User: The target is a phage protein from Idiomarina: MDLLSAIEDRLGQIQVSGKALFKRIDQAVDASTILDATQVRADGAFVVPIEDGAQSNERTTGRYSQLIRERFGVLIACRSVNDALGSTVNRRLAEMKRAVRSAIAGYEPGEPYESIVFEQGQLFEFRKGGVLWIDEFSVEYIYEGQS

The starting binder is: HKLSSEEQDKKIKKLIKLLKEDKDDGSETIKILKSIEINEKNIDEIIKVLNELAKKLRSKKIKDKDFTKEKYNRYADILIEQNSKPSNVYEKSQ

The two are predicted to dock like this:
Amino acid sequence: MDLLSAIEDRLGQIQVSGKALFKRIDQAVDASTILDATQVRADGAFVVPIEDGAQSNERTTGRYSQLIRERFGVLIACRSVNDALGSTVNRRLAEMKRAVRSAIAGYEPGEPYESIVFEQGQLFEFRKGGVLWIDEFSVEYIYEGQS
Amino acid sequence: HKLSSEEQDKKIKKLIKLLKEDKDDGSETIKILKSIEINEKNIDEIIKVLNELAKKLRSKKIKDKDFTKEKYNRYADILIEQNSKPSNVYEKSQ
């Protein structure tokens, strides 16, 4: 199973009050579409790969075994709206961050992957009409080579 | 209407300088952020500077001190809040 597609599907299942939270969900290959816009026009979530890392061989018997950590981000596009209706971008972004983290942290995308871990969140970019926020996650699996 | 255009420009120039230097604990930067009126005329420049800082943080070239990341996240929270106020929100009807 493709990890990023599994995450994308998981994000698409997020609902608040019976409605899908995000209007747009996509993967990093469409980051140029996000970057082409001068302002945020819709709430969206975009899965982006970040890096893969490997740790030392864990076995003492000489067989090849490596812990692999794959890192990815969920880029949240949060549209700015007028506060006159009692909602702020700050409150809406917090709800989006909570929903994404609740859906993805601890999620098991299937073999060979372990449970996904939330790592950190930070502002990605400001735009007219909204903000882009990125939550970063990691997932591990053990790669075993031939003896 | 509260500050003259000239007074706003001075505050924005000081804000940009503080953001680029990134040498203080952030208290003065935060005070200015809370006091200025962010509008269509000045937001492009503020966005550019903040996005330059965001790139530096993401590139991991800034020393990994909690102080630096916490300070930047605080700036983001304030700017998001200011961007949502009726006087500062950039609305385009469909």

Expert: Every structure and effect described here is predicted, and none is measured.

User: The first candidate has glutamate in place of the binder's Arg58, which sits in helix 3, lies against target Phe124 and hydrogen-bonds to its backbone. Would it bind more weakly or more strongly than the starting design, our baseline?

Expert: More weakly, the prediction says, and with no reliable placement on the target. Glutamate cannot donate a hydrogen bond to a backbone carbonyl as arginine can, which may explain the loss.

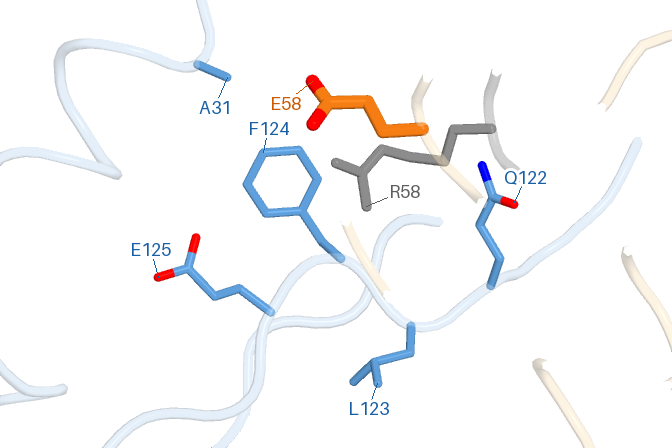
Glutamate (orange) in place of binder Arg58 (gray), with target residues including Leu123, Phe124 and Glu125 in blue. In every panel, a dashed line is a polar contact in that particular model; some don't hold up in repeat predictions, and the text doesn't count them.

User: Binder Ile80, in helix 4, touches target Val89, Asn90, Leu93, Phe126 and Val131. Does valine in its place help or hurt?

Expert: It hurts predicted binding, and the binder's position becomes uncertain. Valine is one carbon smaller and may fit this mostly hydrophobic patch less well in the present pose, though there are no new contacts to confirm that.

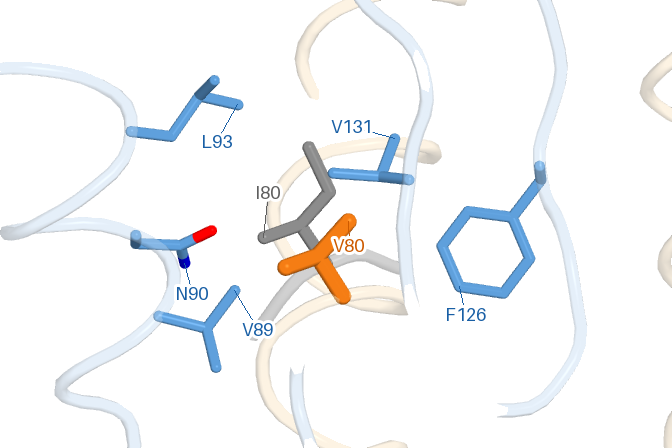
Valine in place of binder Ile80, among target Val89, Asn90, Leu93, Phe126 and Val131.

User: Ala54, in the binder's helix 3, only grazes target Leu123 and Phe124. With glycine in its place, does the candidate bind less well than the baseline?

Expert: Yes, it is expected to bind less well, and no clear docking emerges. There is little contact to lose, so the cost may come from glycine's flexibility, which tends to destabilize helices.

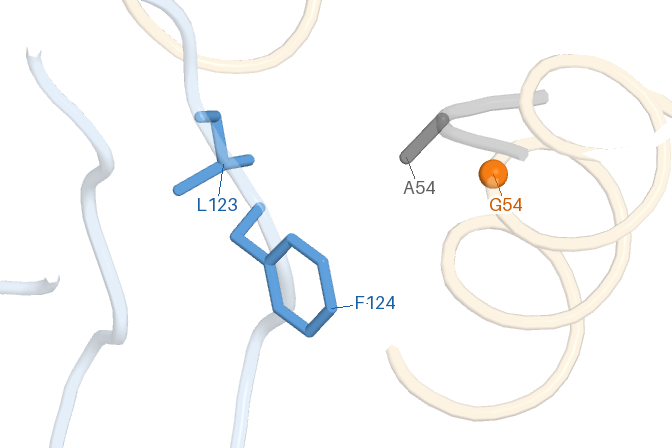
Glycine in place of binder Ala54, beside target Leu123 and Phe124.

User: Good or bad for binding: histidine in place of binder Arg58, the residue bonded to the backbone of target Phe124?

Expert: Bad, according to the model, which settles on no arrangement for the pair. Histidine can donate a hydrogen bond, but it is shorter and mostly uncharged, so it probably cannot engage that backbone as arginine does.

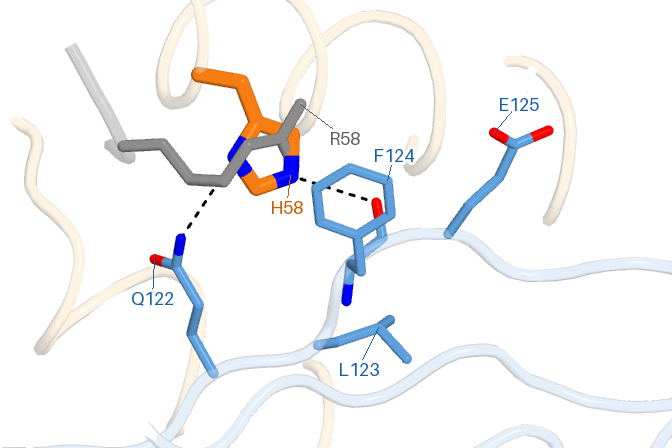
Histidine in place of binder Arg58, near target Gln122, Leu123, Phe124 and Glu125.

User: Binder Asp77, in helix 4, just brushes target Asn90. In the computational model, does serine in its place tighten or loosen the complex?

Expert: Neither; modelled binding is about the same, and the baseline keeps aspartate. The serine's backbone hydrogen-bonds to target Asn90, and binder Asn83 gains contact with target Phe126, but these additions bring no clear benefit.

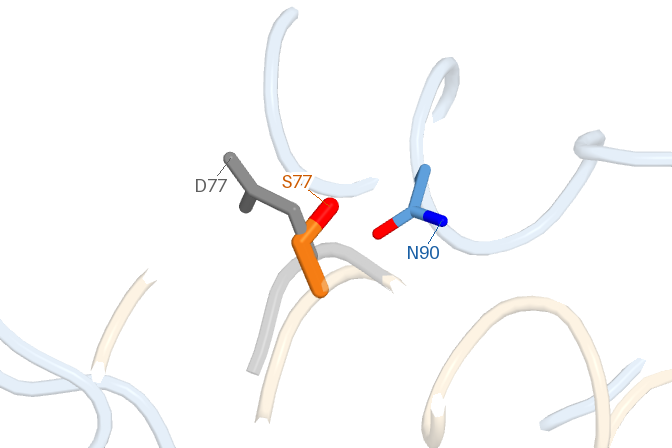
Serine in place of binder Asp77, next to target Asn90.

User: Take isoleucine in place of binder Arg58, again at the contact with target Phe124. Would binding be weaker or stronger than the baseline's?

Expert: Weaker is the prediction, with no dependable picture of the complex. Isoleucine offers a hydrophobic surface but no side-chain hydrogen bond. Together with glutamate and histidine, it suggests that this position needs both reach and a donor group.

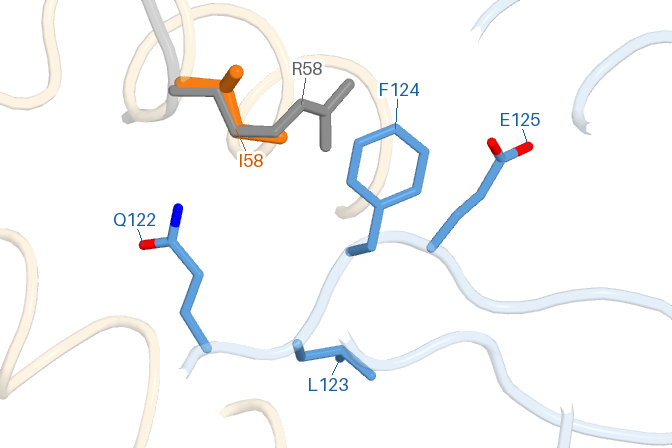
Isoleucine in place of binder Arg58, near target Gln122, Leu123, Phe124 and Glu125.

User: Next, the binder has asparagine in place of Ile80, serine in place of Glu91 and methionine in place of Gln94. Ile80 sits in the patch around target Val89 and Phe126, while Glu91 in helix 4 and Gln94 in the end loop make no lasting contact. Do these mutations help or hurt?

Expert: They hurt computed binding and leave the docking unresolved. A polar amide in a hydrophobic patch is a plausible cause, but its effect cannot be separated from those of the other mutations.

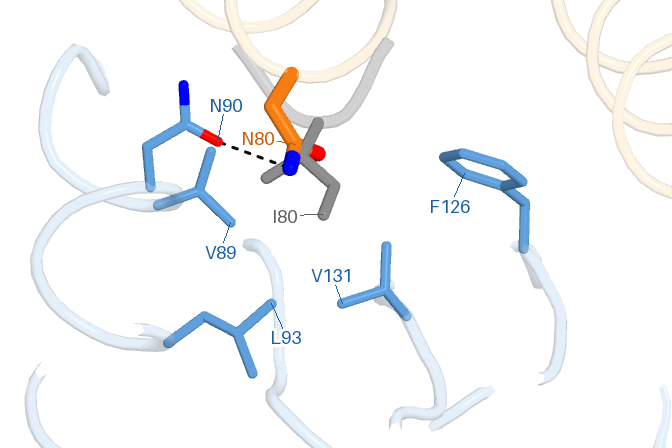
Asparagine in place of binder Ile80, among target Val89, Asn90, Leu93, Phe126 and Val131.

User: Now the binder has glutamine in place of Lys61, isoleucine in place of Ala76 and alanine in place of Val89. Lys61, in helix 3, has no stable partner; in helix 4, Ala76 rests on target Leu123 and Val89 on target Val81. Does this candidate bind less well than the baseline?

Expert: Yes, less well in the prediction, which gives no trustworthy contacts. Isoleucine may crowd target Leu123, or alanine may give up useful packing on target Val81. The starting design remains the baseline.

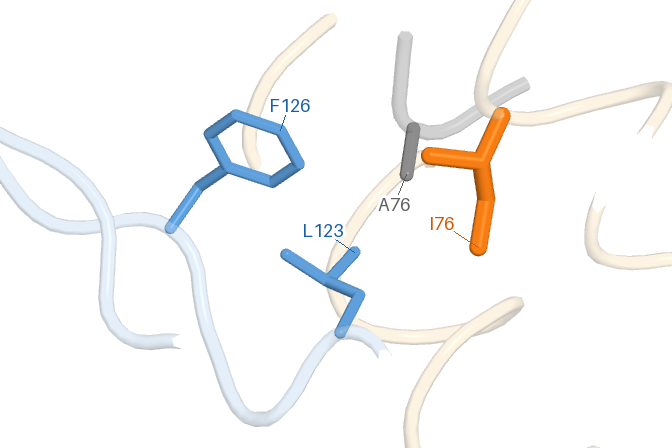
Isoleucine in place of binder Ala76, beside target Leu123 and Phe126.

User: In the binder's helix 4, Ser84 touches target Thr88 and Val89, Pro86 skims target Asn82 and Asp83, and Lys92 has no regular contact. Good or bad for binding: alanine in place of Ser84, isoleucine in place of Pro86 and arginine in place of Lys92?

Expert: Good, by the prediction, and this candidate becomes the baseline. The binder shifts, bringing its Ala84 against target Asp83, while Ile86 and Arg92 make no persistent contact. Binder Asn83 now meets target Phe126, binder Ser87 hydrogen-bonds to the backbone of target Gly129, and binder Tyr90 lies on target Lys128. Removing a proline and adding an alanine may make the helix more regular, though no single mutation can be credited.

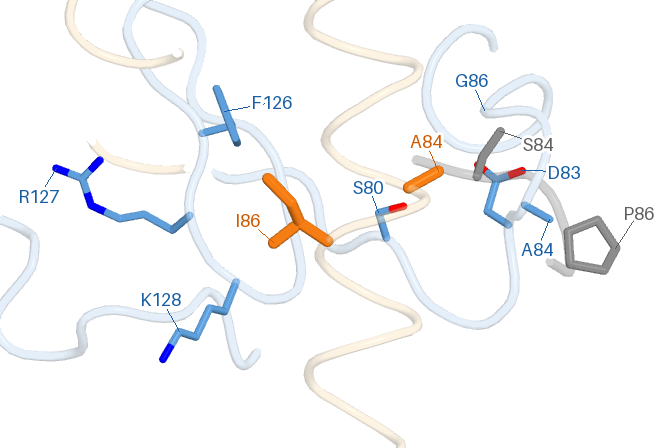
Alanine in place of binder Ser84 and isoleucine in place of Pro86, with target residues including Asp83, Phe126 and Lys128.

User: Does alanine in place of binder Ser87, the helix 4 residue bonded to target Gly129, tighten or loosen the modelled complex?

Expert: It tightens the modelled complex greatly and joins the baseline. Ala87 nestles against target Ser80 and Gly129. Binder Arg58 gains a hydrogen bond to the backbone of target Leu123 and binder Tyr72 reaches target Gln122, although some packing is lost, including that of Arg58 on target Phe124. A small, helix-favoring methyl group probably suits this close approach better than a hydroxyl.

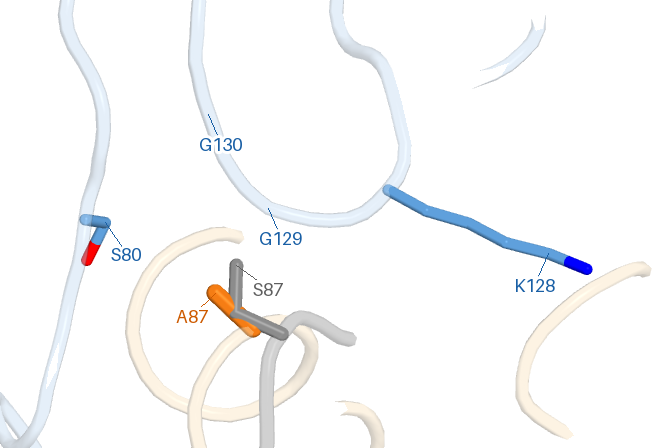
Alanine in place of binder Ser87, near target Ser80, Lys128, Gly129 and Gly130.

User: Consider lysine in place of binder Asn51, leucine in place of Ala76 and glutamate in place of Tyr90. Asn51, in helix 3, touches target Phe126 and bonds to its backbone. In helix 4, Ala76 meets target Leu123, and Tyr90 lies against target Gln39 and Lys128, hydrogen-bonding to the former. Would binding be weaker or stronger?

Expert: Much weaker, the model predicts, with no credible binding position, so the mutations are dropped. Losing the amide's backbone bond, crowding target Leu123 and removing the aromatic ring could each contribute.

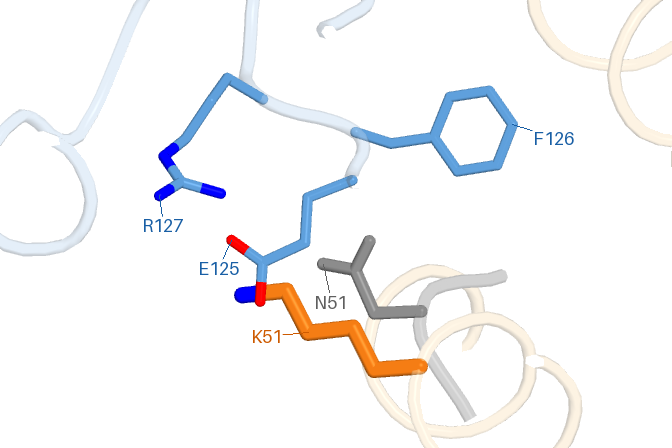
Lysine in place of binder Asn51, laid onto the baseline's pose beside target Glu125, Phe126 and Arg127.

User: Binder Ile80 now contacts target Val89, Asn90, Leu123, Phe126 and Val131. Does alanine in its place help or hurt?

Expert: It helps predicted binding and is carried forward. Ala80 touches only target Val89; binder Ala54 also loses contact with target Leu123, and binder Asn83 its bond to the backbone of target Gly130. These contacts do not explain the gain. Alanine favors helices more than isoleucine or valine does, which may matter, and valine's poor result belongs to the design before the pose shift.

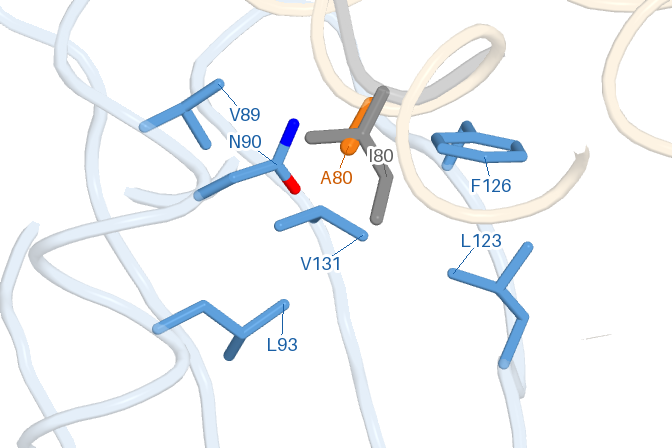
Alanine in place of binder Ile80, with target residues including Val89, Leu123, Phe126 and Val131.

User: Binder Lys85, in helix 4, leans on target Leu85. With arginine in its place, does the candidate bind less well than the baseline?

Expert: Yes, it is computed to bind less well, so lysine stays. Arginine makes only glancing contact with target Asp83 and Ala84. Since the charge is unchanged, the loss probably reflects the packing of lysine's hydrocarbon stem against the leucine.

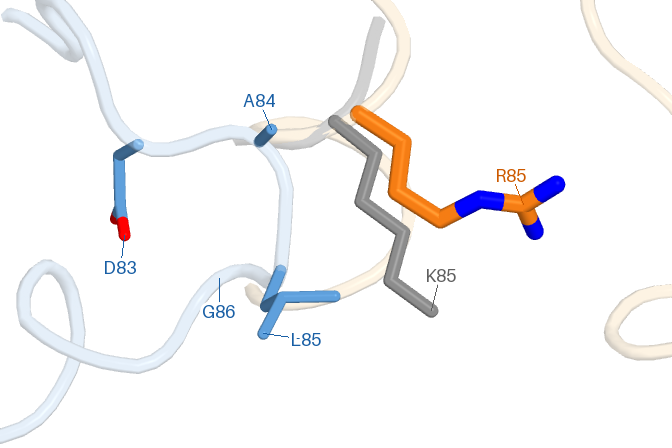
Arginine in place of binder Lys85, near target Asp83, Ala84, Leu85 and Gly86.

User: Binder Leu50 in helix 3 and Asn83 in helix 4 both touch target Phe126. Asn83 also bonds to the backbone of target Arg127, and binder Lys85 rests on target Leu85. Good or bad for binding: tryptophan in place of Leu50, glutamine in place of Asn83 and methionine in place of Lys85?

Expert: Very bad in the prediction, and no definite complex emerges. Two larger side chains may overcrowd target Phe126, and glutamine's extra carbon could misplace the hydrogen-bonding amide, but the blame cannot be apportioned.

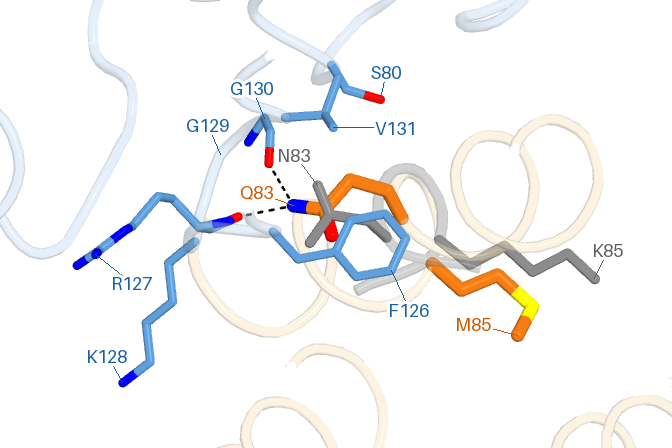
Glutamine in place of binder Asn83 and methionine in place of Lys85, with target residues including Phe126, Arg127 and Lys128.

User: Another candidate has threonine in place of binder Leu50, leucine in place of Ala84 and alanine in place of Ile86. Leu50 meets target Phe126, Ala84 sits against target Asp83 and Val89, and Ile86 hardly reaches target Lys128. Does the modelled complex tighten or loosen?

Expert: It loosens sharply in the model, which cannot place the binder with confidence. Threonine may cover the phenylalanine poorly, and leucine may not fit where alanine does, though neither mutation is tested alone. The baseline stands.

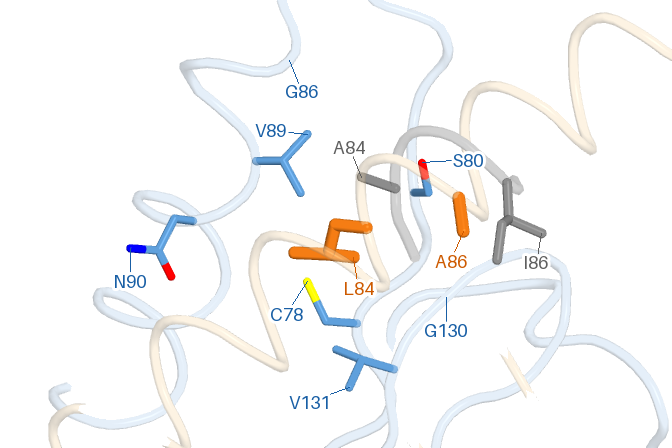
Leucine in place of binder Ala84 and alanine in place of Ile86, with target residues including Ser80, Gly86 and Val89.

User: With tyrosine in place of binder Ala80, which touches target Val89, would binding be weaker or stronger than the baseline's?

Expert: Weaker, by the prediction, so alanine stays. Tyrosine reaches target Asn90, Leu93, Phe126 and Val131, and binder Asp77 gains a hydrogen bond to target Asn90. However, binder Arg58 and Tyr72 lose their packing on target Gln122, and binder Ile47 moves from target Lys128 to Phe126 and Arg127. The ring seems to fill the patch at the expense of the fit elsewhere.

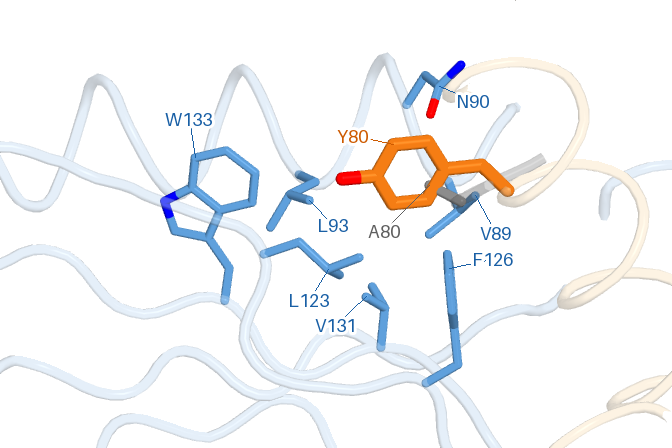
Tyrosine in place of binder Ala80, with target residues including Asn90, Leu93, Phe126 and Val131.

User: Does tyrosine in place of binder Ile86, the helix 4 residue that grazes target Lys128, help or hurt?

Expert: It is predicted to hurt and is not kept. Tyrosine finds no steady partner. Binder Asn83 regains its bond to the backbone of target Gly130, but binder Ile43, Leu79 and Ala80 lose contact with target Lys128, Leu123 and Val89, respectively. The effect may be indirect, through a change in how the helices sit.

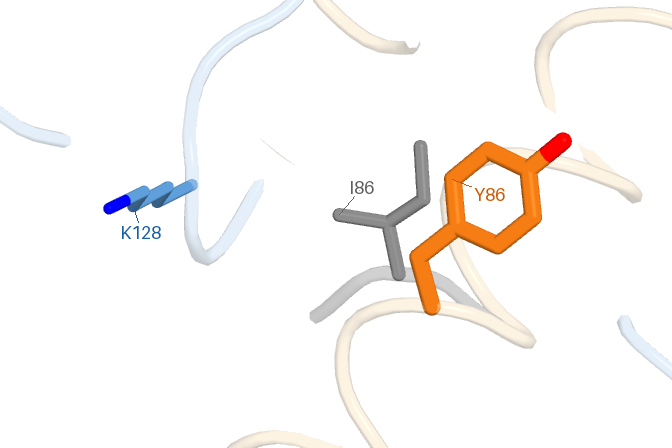
Tyrosine in place of binder Ile86, with target Lys128.

User: Which design is best overall, and what does this target want from a binder?

Expert: The best carries alanine at positions 80, 84 and 87, isoleucine at 86 and arginine at 92, and is predicted to bind far better than the start. Its sequence is: HKLSSEEQDKKIKKLIKLLKEDKDDGSETIKILKSIEINEKNIDEIIKVLNELAKKLRSKKIKDKDFTKEKYNRYADILAEQNAKIANVYERSQ

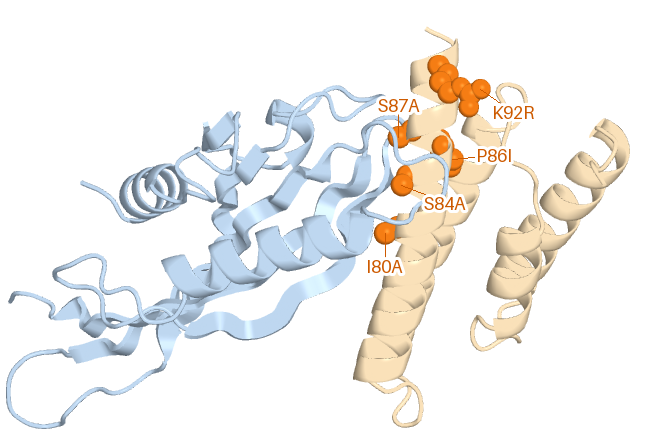
The final complex, with the target pale blue, the binder pale orange and the side chains that differ from the start as orange spheres.

The predictions favor a binder that hydrogen-bonds to the target's backbone from Gly121 to Lys128 and packs around target Phe126. On the binder, that means a long donor, arginine, at 58, short amides at 51 and 83, tyrosine at 72, and leucines at 50 and 79. Binder Asp44 forms a salt bridge with target Lys128, which binder Ile43, Ile47 and Tyr90 flank.

Along the binder's helix 4, they favor alanine at 80 and 87 and lysine at 85. Alanine at 76 and 84 and the absence of proline at 86 also look favorable, though that evidence comes from combined mutations. They disfavor glutamate, histidine or isoleucine at 58, glycine at 54, tyrosine at 80 or 86 and, in the starting design, valine at 80. Where this helix meets the target, a close fit of small side chains appears to count for more than the extra contacts of large ones.